Engineer: The target is a family 25 carbohydrate-binding protein from Eubacteriales, and the binder is a nanobody.

Target sequence: MDIRESHPTIDMRNNYSADESAGVTVYPTPITQGEHINVIYNGLLAKSGADGIWLHYGFGPHNNWHDVKDLKMFKTGRGWEHTFQVTDPTRLNFCFKDSANNWDNNNGLNWSFEIHHGKTY

Starting nanobody: QVQLQESGGGLVQPGGSLRLSCAASGFTLSDYSNRWYRQAPGEEREFVAFISISGAYTNYADSVKGRFTISRDNGKNTLYLQMNSLKPEDTAVYFCVAQRGPFDNSWGQGTQVTVSS

A model of the two together, with the target as the first chain:
């Protein structure tokens, strides 16, 4: 069982919380380098009946990503989700695609989170 | 160069119909997922309709479901929005969008739709 199990609407455990924007939930936030995070997607592609969704993510400036990777997400009772370790010290940036190359990039904004070097409360 | 150009907007009475067109040039529209958005004065842009790359799947905002139909003619490289049973709250500038990847977003200039008696 990973540490990213679902929680009530707001999680007050040790000052960690979920962040929800445009059909995407990220926990825990703030994101700390070296910790695992859970990303749950319920945005446009999920609502449109995609049969597979990939998290397309990278690091660095929000408009210029490096180390870009695709992670196949898992369909669960909460939506499409994936848990992964954040090892880069910069920013996490991501968007989504499905098996037919339909994309959801949040109208060009994507999703972007600062990565912190130490544990926060 | 990549362009999307909307047309077909105008003034219409409540209960009327309009068909918006979005012609793509410089690229193949069906290599992208396609959407319609709208924006009323002083408001944020609002999702209206989606059509998948294959054209087999569509999705609509609840506010337009049953009244609006998105479609695409790949032979004409053109996206459409058929708008029936129009209401004053449908008044907005309507935009088409082609999207691929994190940064590849092509927006049209928009076409005004005004629903007023």
């Amino acid at each position: 069982m990973d540490i990213r199990e679902s929680h009530p609407t707001i999680d007050m455990r040790n000052n960690y919380s979920a962040d929800e924007s445009a059909g995407v939930t990220v926990y825990p936030t703030p994101i700390t380098q070296g910790e695992h995070i859970n990303v749950i997607y319920n945005g446009l592609l999920a609502k449109s009946g995609a049969d597979g969704i990939w998290l397309h993510y990278g690091f660095g400036p929000h408009n210029n990503w490096h180390d870009v990777k695709d992670l196949k997400m898992f369909k669960t009772g909460r939506g499409w989700e994936h848990t992964f370790q954040v090892t880069d010290p910069t920013r996490l940036n991501f968007c989504f695609k499905d098996s037919a190359n339909n994309w959801d990039n949040n109208n060009g904004l994507n999703w972007s989170f600062e990565i912190h070097h130490g544990k926060t409360y | 160069q990549v362009q999307l150009q909307e047309s077909g907007g105008g003034l219409v009475q409540p209960g009327g119909s309009l068909r918006l067109s979005c012609a793509a040039s410089g690229f193949t529209l069906s290599d992208y997922s396609n959407r319609w958005y709208r924006q009323a004065p002083g408001e944020e842009r609002e999702f209206v309709a989606f059509i998948s790359i294959s054209g087999a799947y569509t999705n609509y905002a609840d506010s337009v479901k049953g009244r609006f139909t998105i479609s695409r003619d790949n032979g004409k490289n053109t996206l459409y929005l058929q708008m029936n049973s129009l209401k004053p709250e449908d008044t907005a500038v309507y935009f088409c969008v082609a999207q691929r990847g994190p940064f590849d977003n092509s927006w049209g200039q928009g076409t005004q739709v005004t629903v007023s008696s």

Where on the target does it sit?

Analyst: The site runs from a helical patch around Leu44 and Ser48, across the stretch from Asn101 to Asn110, to a cluster formed by His56, Trp65, Cys95 and Trp103. Every structure and binding effect here comes from a computer model, with nothing measured. Numbering is sequential along each chain, so it follows no antibody scheme. Each design is compared with its parent, the best design so far.

Engineer: What happens with Arg100 to Tyr and Asn105 to Gln, both in the binder's CDR3?

Analyst: The design ranks about level with the parent, and neither mutation is kept. Tyr100 lies against target Trp103, as arginine does, and also reaches target Asn101. Gln105 preserves the hydrogen bond to the target's own Asn105, so both replacements largely repeat existing contacts.

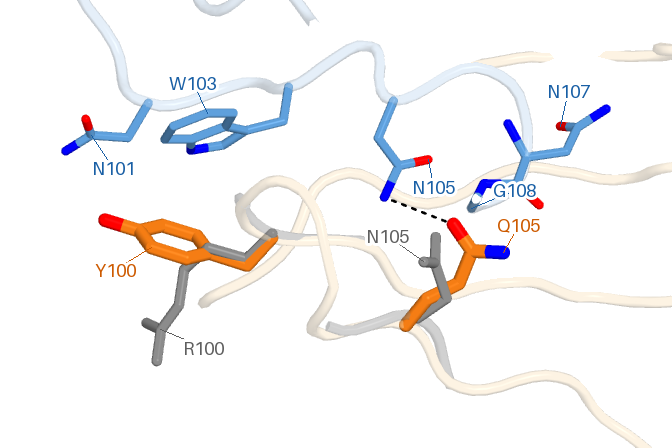
Arg100 to Tyr and Asn105 to Gln near target Asn101, Trp103 and Asn105, with old side chains gray, new ones orange and target residues blue. Here and below, any dashes link polar atoms that lie close in one sampled model; the text follows the consensus of the predictions, so the two can differ.

Engineer: And Asn105 to Gln paired with Arg35 to Phe in CDR1?

Analyst: Predicted affinity increases, and this becomes the parent. Phe35 keeps arginine's contact with target Leu44 but loses its hydrogen bond to the target Trp103 backbone, which binder Gln99 now engages. Gln105 bonds to the backbone of target Gly108, and binder Asn59 gains a bond to target Ser48, while a few other contacts drop away. Removing a charge beside a leucine may help, though neither mutation is tested alone.

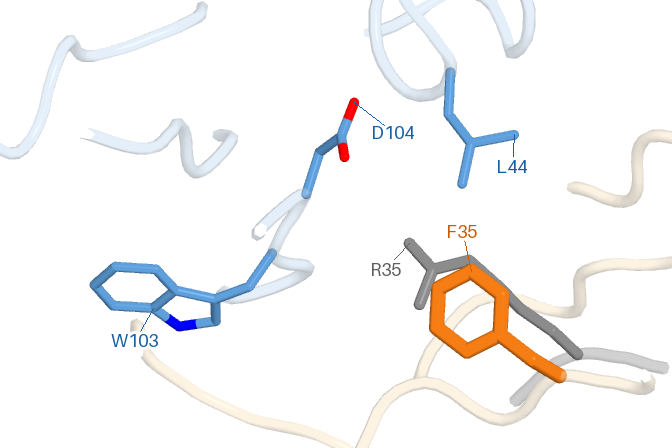
Arg35 to Phe beside target Leu44, Trp103 and Asp104.

Engineer: How about Asn59 to Asp in CDR2 and Phe103 to Asp in CDR3?

Analyst: That ranks far lower and is dropped. The model finds no reliable placement, so only the old contacts offer clues. Asn59 touches target Leu44 and hydrogen-bonds to Ser48 and the Lys47 backbone, while Phe103 rests on target Asn63 and Trp65. Trading a ring for a carboxylate beside tryptophan is plausibly costly, but either new charge could contribute.

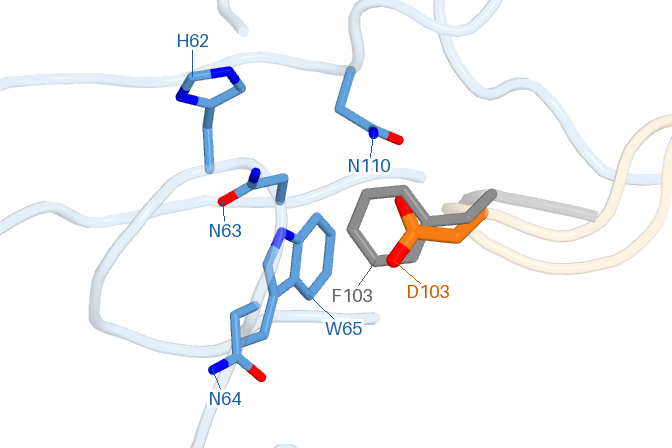
Phe103 to Asp near target Asn63 and Trp65.

Engineer: What about Tyr57 to Leu in CDR2 with Pro102 to His in CDR3?

Analyst: Computed binding goes down, so the parent stays. Leu57 only grazes target Ser48, where tyrosine makes fuller contact. Pro102 nestles among target His56, Trp65, Cys95 and Trp103. Histidine keeps the backbone hydrogen bonds and adds a bond to His56, but loses Cys95 and Trp103. Its larger, polar ring may fit this cluster poorly.

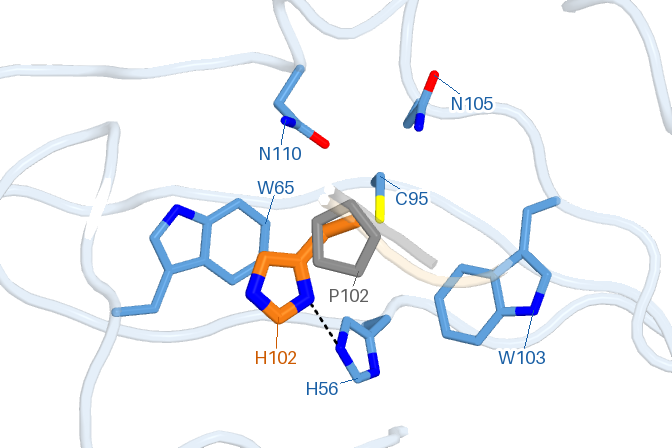
Pro102 to His among target His56, Trp65, Cys95 and Trp103.

Engineer: Within CDR2, what do Phe50 to Leu and Asn59 to Gly do?

Analyst: The design is predicted to bind much worse, with no trustworthy pose, and is discarded. In the parent, Phe50 spans target Leu44 and Asn102, and Asn59 holds the target's helical patch. Shrinking both probably removes too much support from that side of the site.

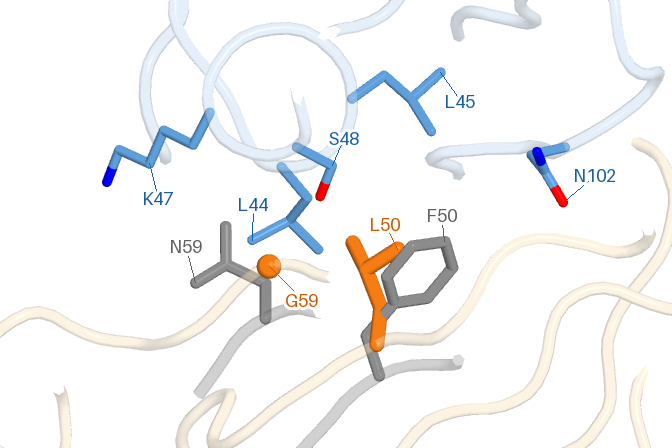
Phe50 to Leu and Asn59 to Gly by target Leu44, Lys47, Ser48 and Asn102.

Engineer: And binder Tyr57 to Trp with Pro102 to Tyr?

Analyst: It underperforms badly in silico, leaving the parent in place. No dependable pose shows what becomes of Tyr57's contact with target Ser48 or proline's seat by target Trp65. Tyrosine may be too bulky for that seat, although Trp57 could share the blame.

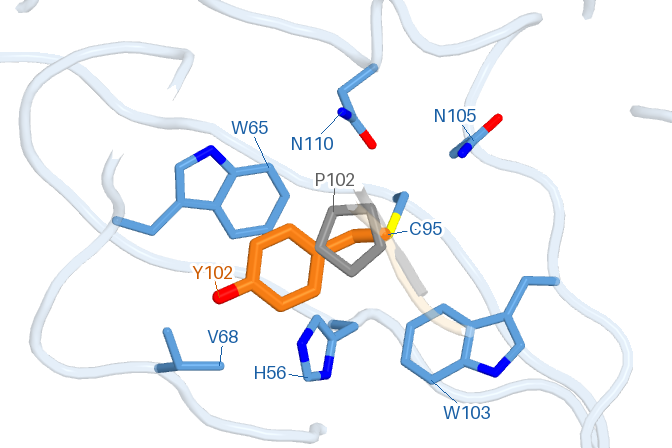
Pro102 to Tyr with target His56, Trp65, Cys95 and Trp103.

Engineer: What follows from binder Phe35 to Leu and Tyr57 to Gln?

Analyst: This design ranks higher, and both mutations carry forward. Leu35 has less contact with target Leu44 than phenylalanine does. Gln57 exchanges packing on target Ser48 for a hydrogen bond to the Gly49 backbone, while binder Phe50 and Asn59 settle against Ser48. That rearrangement may help, but binder Asn59 and Gln99 each lose a hydrogen bond, so the contacts give no clean explanation.

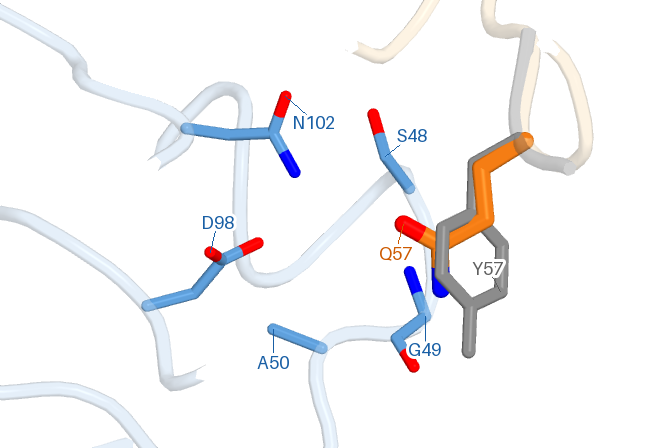
Tyr57 to Gln beside target Ser48 and Gly49.

Engineer: Suppose the next mutations are Gln57 to Tyr and, in CDR3, Gly101 to Ser?

Analyst: Predicted affinity decreases sharply, and neither is kept. Tyr57 gives up the bond to target Gly49 and only brushes Ser48. Ser101 retains the backbone bond to target Asn105, but neighboring binder Arg100 comes off target Trp103. Glycine permits backbone shapes that other residues resist, and the loop may need one here.

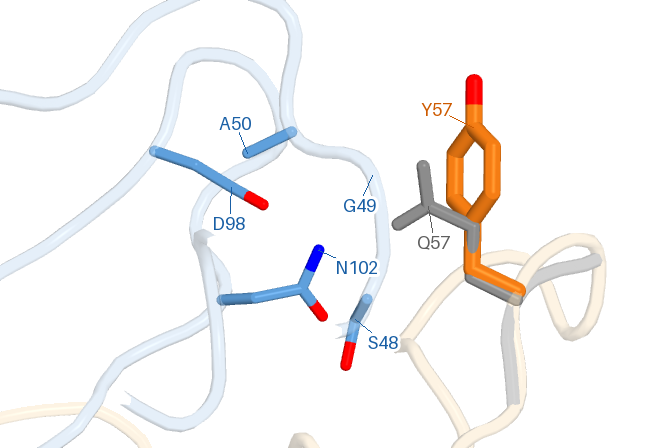
Gln57 to Tyr near target Ser48 and Gly49.

Engineer: How do binder Asn59 to Met and Pro102 to Ala fare?

Analyst: Computed binding is essentially unchanged, so the parent stands. Met59 touches target Leu44 and Lys47 in place of Lys47 and Ser48, and binder Gln57 loses its bond to target Gly49. Ala102 keeps only Trp65 of the target cluster, plus the backbone bond to Asn110. A small residue seems tolerable there, unless methionine is offsetting a loss.

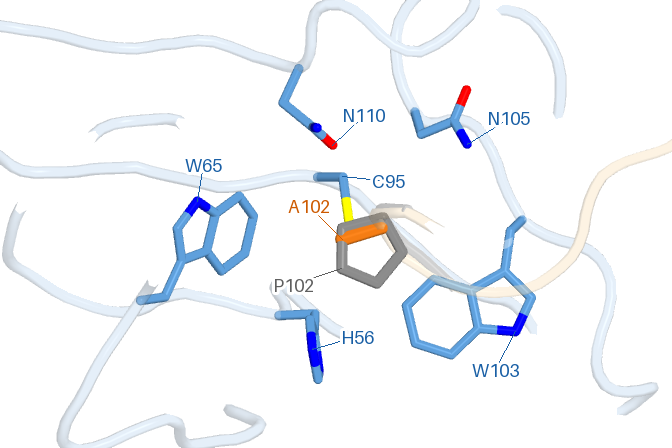
Pro102 to Ala facing target His56, Trp65, Cys95 and Asn110.

Engineer: What about binder Gln57 to Met and Gln105 to Met?

Analyst: The pair outperforms the parent in silico and replaces it. Each position trades a hydrogen bond to the target backbone for packing. Met57 lies on target Ser48, and Met105 extends along target Asn105, Asn107 and Gly108. Exposed hydrogen bonds compete with water, so flexible nonpolar chains covering these surfaces may be worth more. Their separate contributions are unknown.

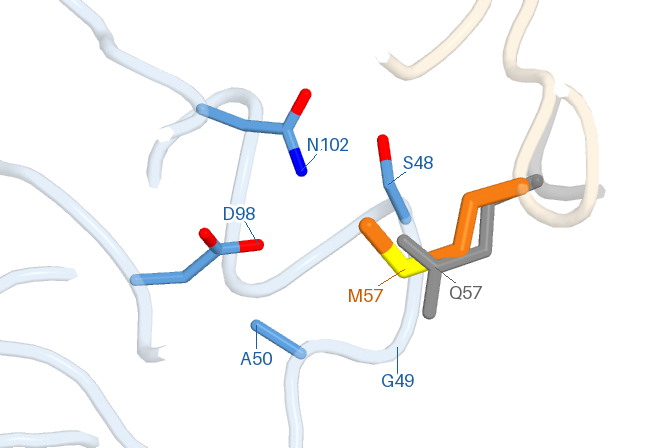
Gln57 to Met next to target Ser48 and Gly49.

Engineer: In CDR3, what comes of Gln99 to Ala and Gly101 to Arg?

Analyst: The design ranks much lower and is set aside. Alanine cannot make glutamine's side-chain hydrogen bond to the target Trp103 backbone. Arg101 leans on Trp103 and keeps the backbone bond to target Asn105. The missing bond, the loss of glycine's flexibility, or both could be responsible.

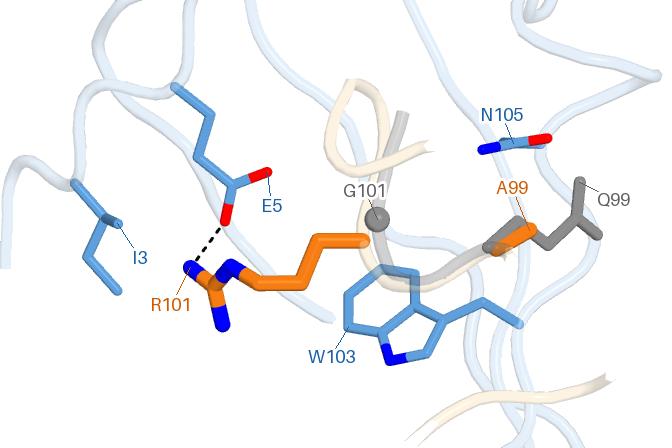
Gln99 to Ala and Gly101 to Arg near target Trp103 and Asn105, with the old binder overlaid on the new pose.

Engineer: And Ser52 to Arg with Ile53 to Val, in CDR2?

Analyst: Computed binding goes down steeply, so the parent remains. Ser52 hardly reaches target Asn102, whereas arginine contacts Ser48, Ala50 and Asn102 and forms a salt bridge with Asp98. Val53 keeps isoleucine's backbone bond to target Asn102 and touches more of that loop. These contacts do not explain the drop.

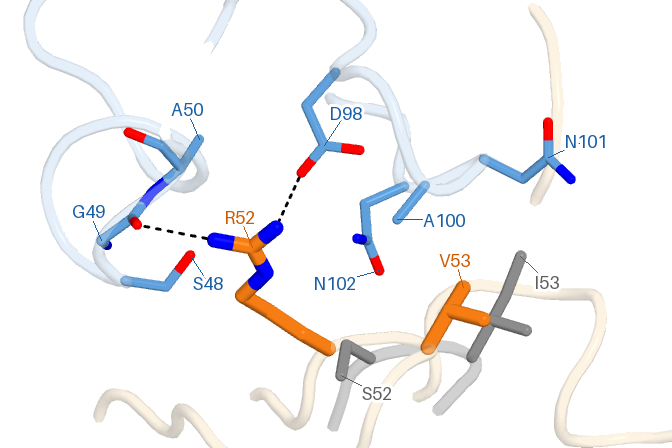
Ser52 to Arg and Ile53 to Val near target Ser48, Asp98, Asn101 and Asn102.

Engineer: What do binder Gln99 to Met and Gly101 to Val give?

Analyst: A large decrease in predicted affinity, and no change of parent. Met99 lies against target Trp103 and Asn105 without glutamine's hydrogen bond, and Val101 loses glycine's bond to Asn105. Binder Arg100 also leaves target Trp103, and binder Pro102 leaves target His56 and Trp65, suggesting that the loop sits differently.

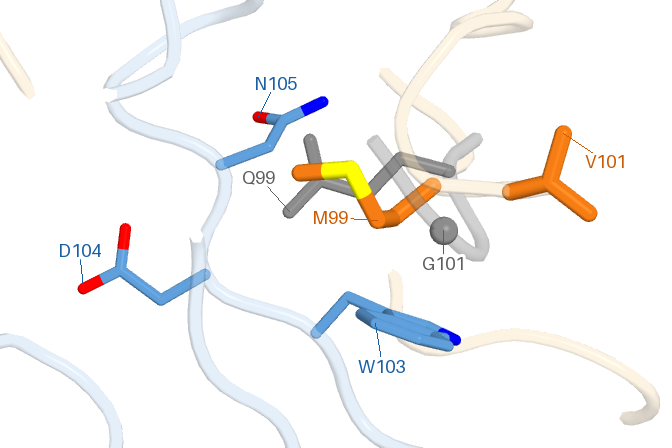
Gln99 to Met and Gly101 to Val along target Trp103, Asp104 and Asn105.

Engineer: How about Ser33 to Thr in CDR1 with Arg100 to Gly in CDR3?

Analyst: That is predicted to bind worse and is not retained. Thr33 keeps serine's hydrogen bond to target Asn102 and adds one to the Trp103 backbone. Gly100 bonds to Trp103 through its own backbone, but arginine's packing on target Asn101 and Trp103 is gone. Lost coverage or a looser loop might outweigh the new bonds, though threonine may also cost something.

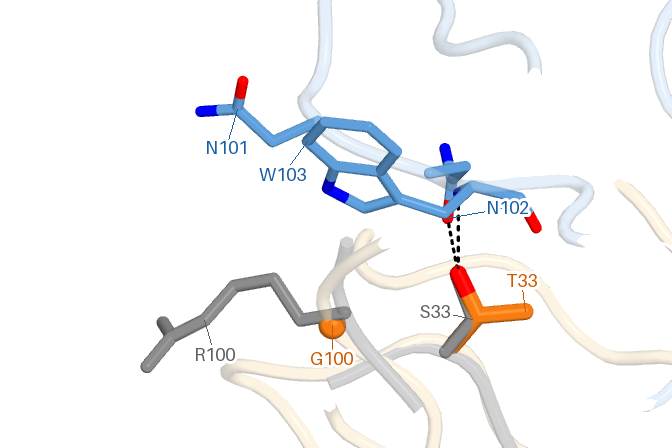
Ser33 to Thr and Arg100 to Gly by target Asn101, Asn102 and Trp103.

Engineer: And binder Met57 to Arg with Pro102 to Val?

Analyst: It ranks about the same, and the parent is kept. Beyond methionine's contact with target Ser48, Arg57 adds hydrogen bonds to Leu45 and Ser48 and a salt bridge with Asp98. Val102 holds target Trp65 and Cys95 but releases His56 and Trp103. A gain and a loss may cancel, or both mutations may be nearly neutral.

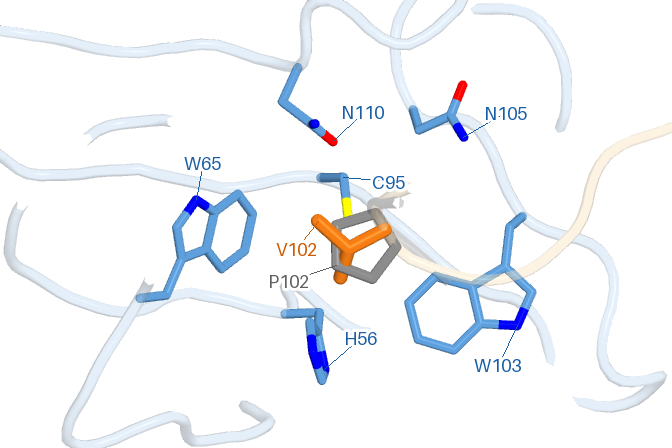
Pro102 to Val among target His56, Trp65, Cys95 and Trp103.

Engineer: What happens with binder Ile53 to Gln and Pro102 to Phe?

Analyst: The design underperforms by a wide margin in silico and is dropped. Gln53 keeps the backbone bond to target Asn102 but loses isoleucine's packing on Asn101. Phe102 reaches the same cluster as proline, yet binder Arg100 loses target Trp103. Accommodating the large ring may strain the loop, but its effect cannot be separated from Gln53's.

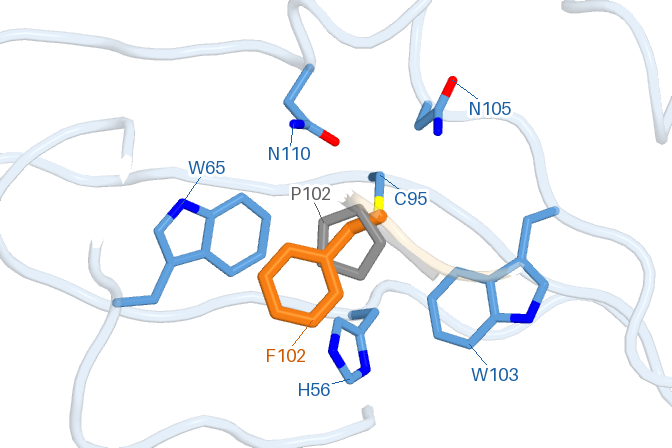
Pro102 to Phe with target His56, Trp65, Cys95 and Trp103.

Engineer: What about binder Ser33 to Thr alongside Met105 to His?

Analyst: Predicted affinity decreases, so neither carries forward. Thr33 bonds to the target Trp103 backbone instead of Asn102. His105 keeps target Asn107 and Gly108 but loses Asn105, and binder Pro102 slips off target Trp103. A rigid ring may follow this surface less well than methionine, although threonine is again a possible cause.

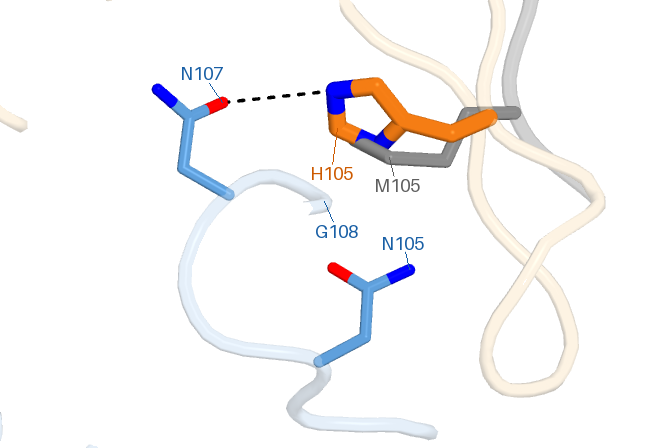
Met105 to His beside target Asn105, Asn107 and Gly108.

Engineer: And Gly101 to Ile with Phe103 to Leu, in CDR3?

Analyst: It ranks far below the parent and is rejected, with no convincing placement on the target. In the parent, Gly101 bonds to target Asn105 and Phe103 covers target Asn63 and Trp65. A branched side chain may distort the loop, while leucine offers no aromatic face to the tryptophan.

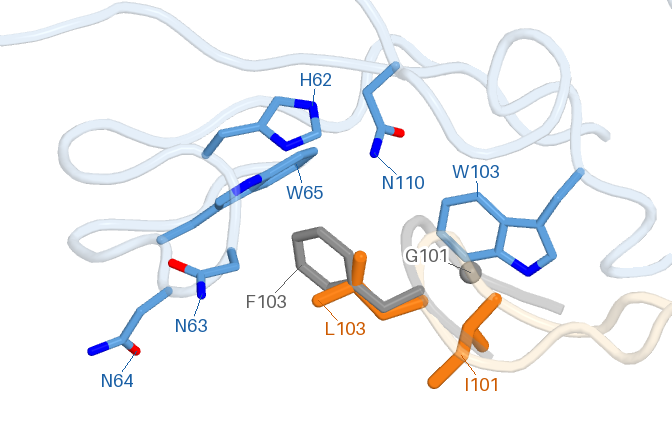
Gly101 to Ile and Phe103 to Leu near target Asn63, Trp65 and Trp103.

Engineer: Which design comes out best overall?

Analyst: The one carrying Arg35 to Leu, Tyr57 to Met and Asn105 to Met relative to the start. It ranks far higher than the starting nanobody, and its predicted interface is moderately confident.

Final sequence: QVQLQESGGGLVQPGGSLRLSCAASGFTLSDYSNLWYRQAPGEEREFVAFISISGAMTNYADSVKGRFTISRDNGKNTLYLQMNSLKPEDTAVYFCVAQRGPFDMSWGQGTQVTVSS

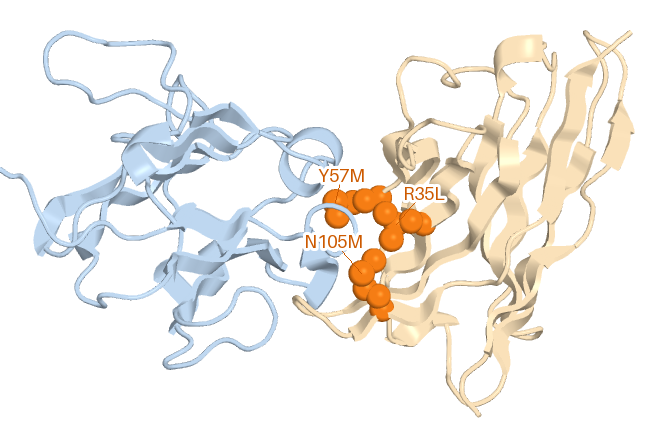
The whole final complex, with the target pale blue, the binder pale orange and side chains that differ from the start as orange spheres.

Engineer: So what does this target want from a binder?

Analyst: The mutations come in pairs, so preferences at single positions are inferences. The predictions favor a CDR3 with Gln99 bonding to the target Trp103 backbone, a sizable side chain at 100, glycine at 101, a compact residue at 102 and aromatic Phe103 against target Trp65. Proline suits 102, with alanine and valine apparently tolerated.

Across the site, they favor keeping binder Phe50 on target Leu44, which framework Phe47 also touches, Ile53 on target Asn101, and asparagine or methionine at 59 against the helical patch. They also lean toward a nonpolar residue at binder position 35 and flexible methionines at 57 and 105.

They argue against replacing binder Gly101, placing a large ring at 102, or giving up Gln99 or Phe103, since every design that does so ranks lower. Extra polar contacts are not enough by themselves: neither design with a salt bridge to target Asp98 is predicted to bind better than its parent.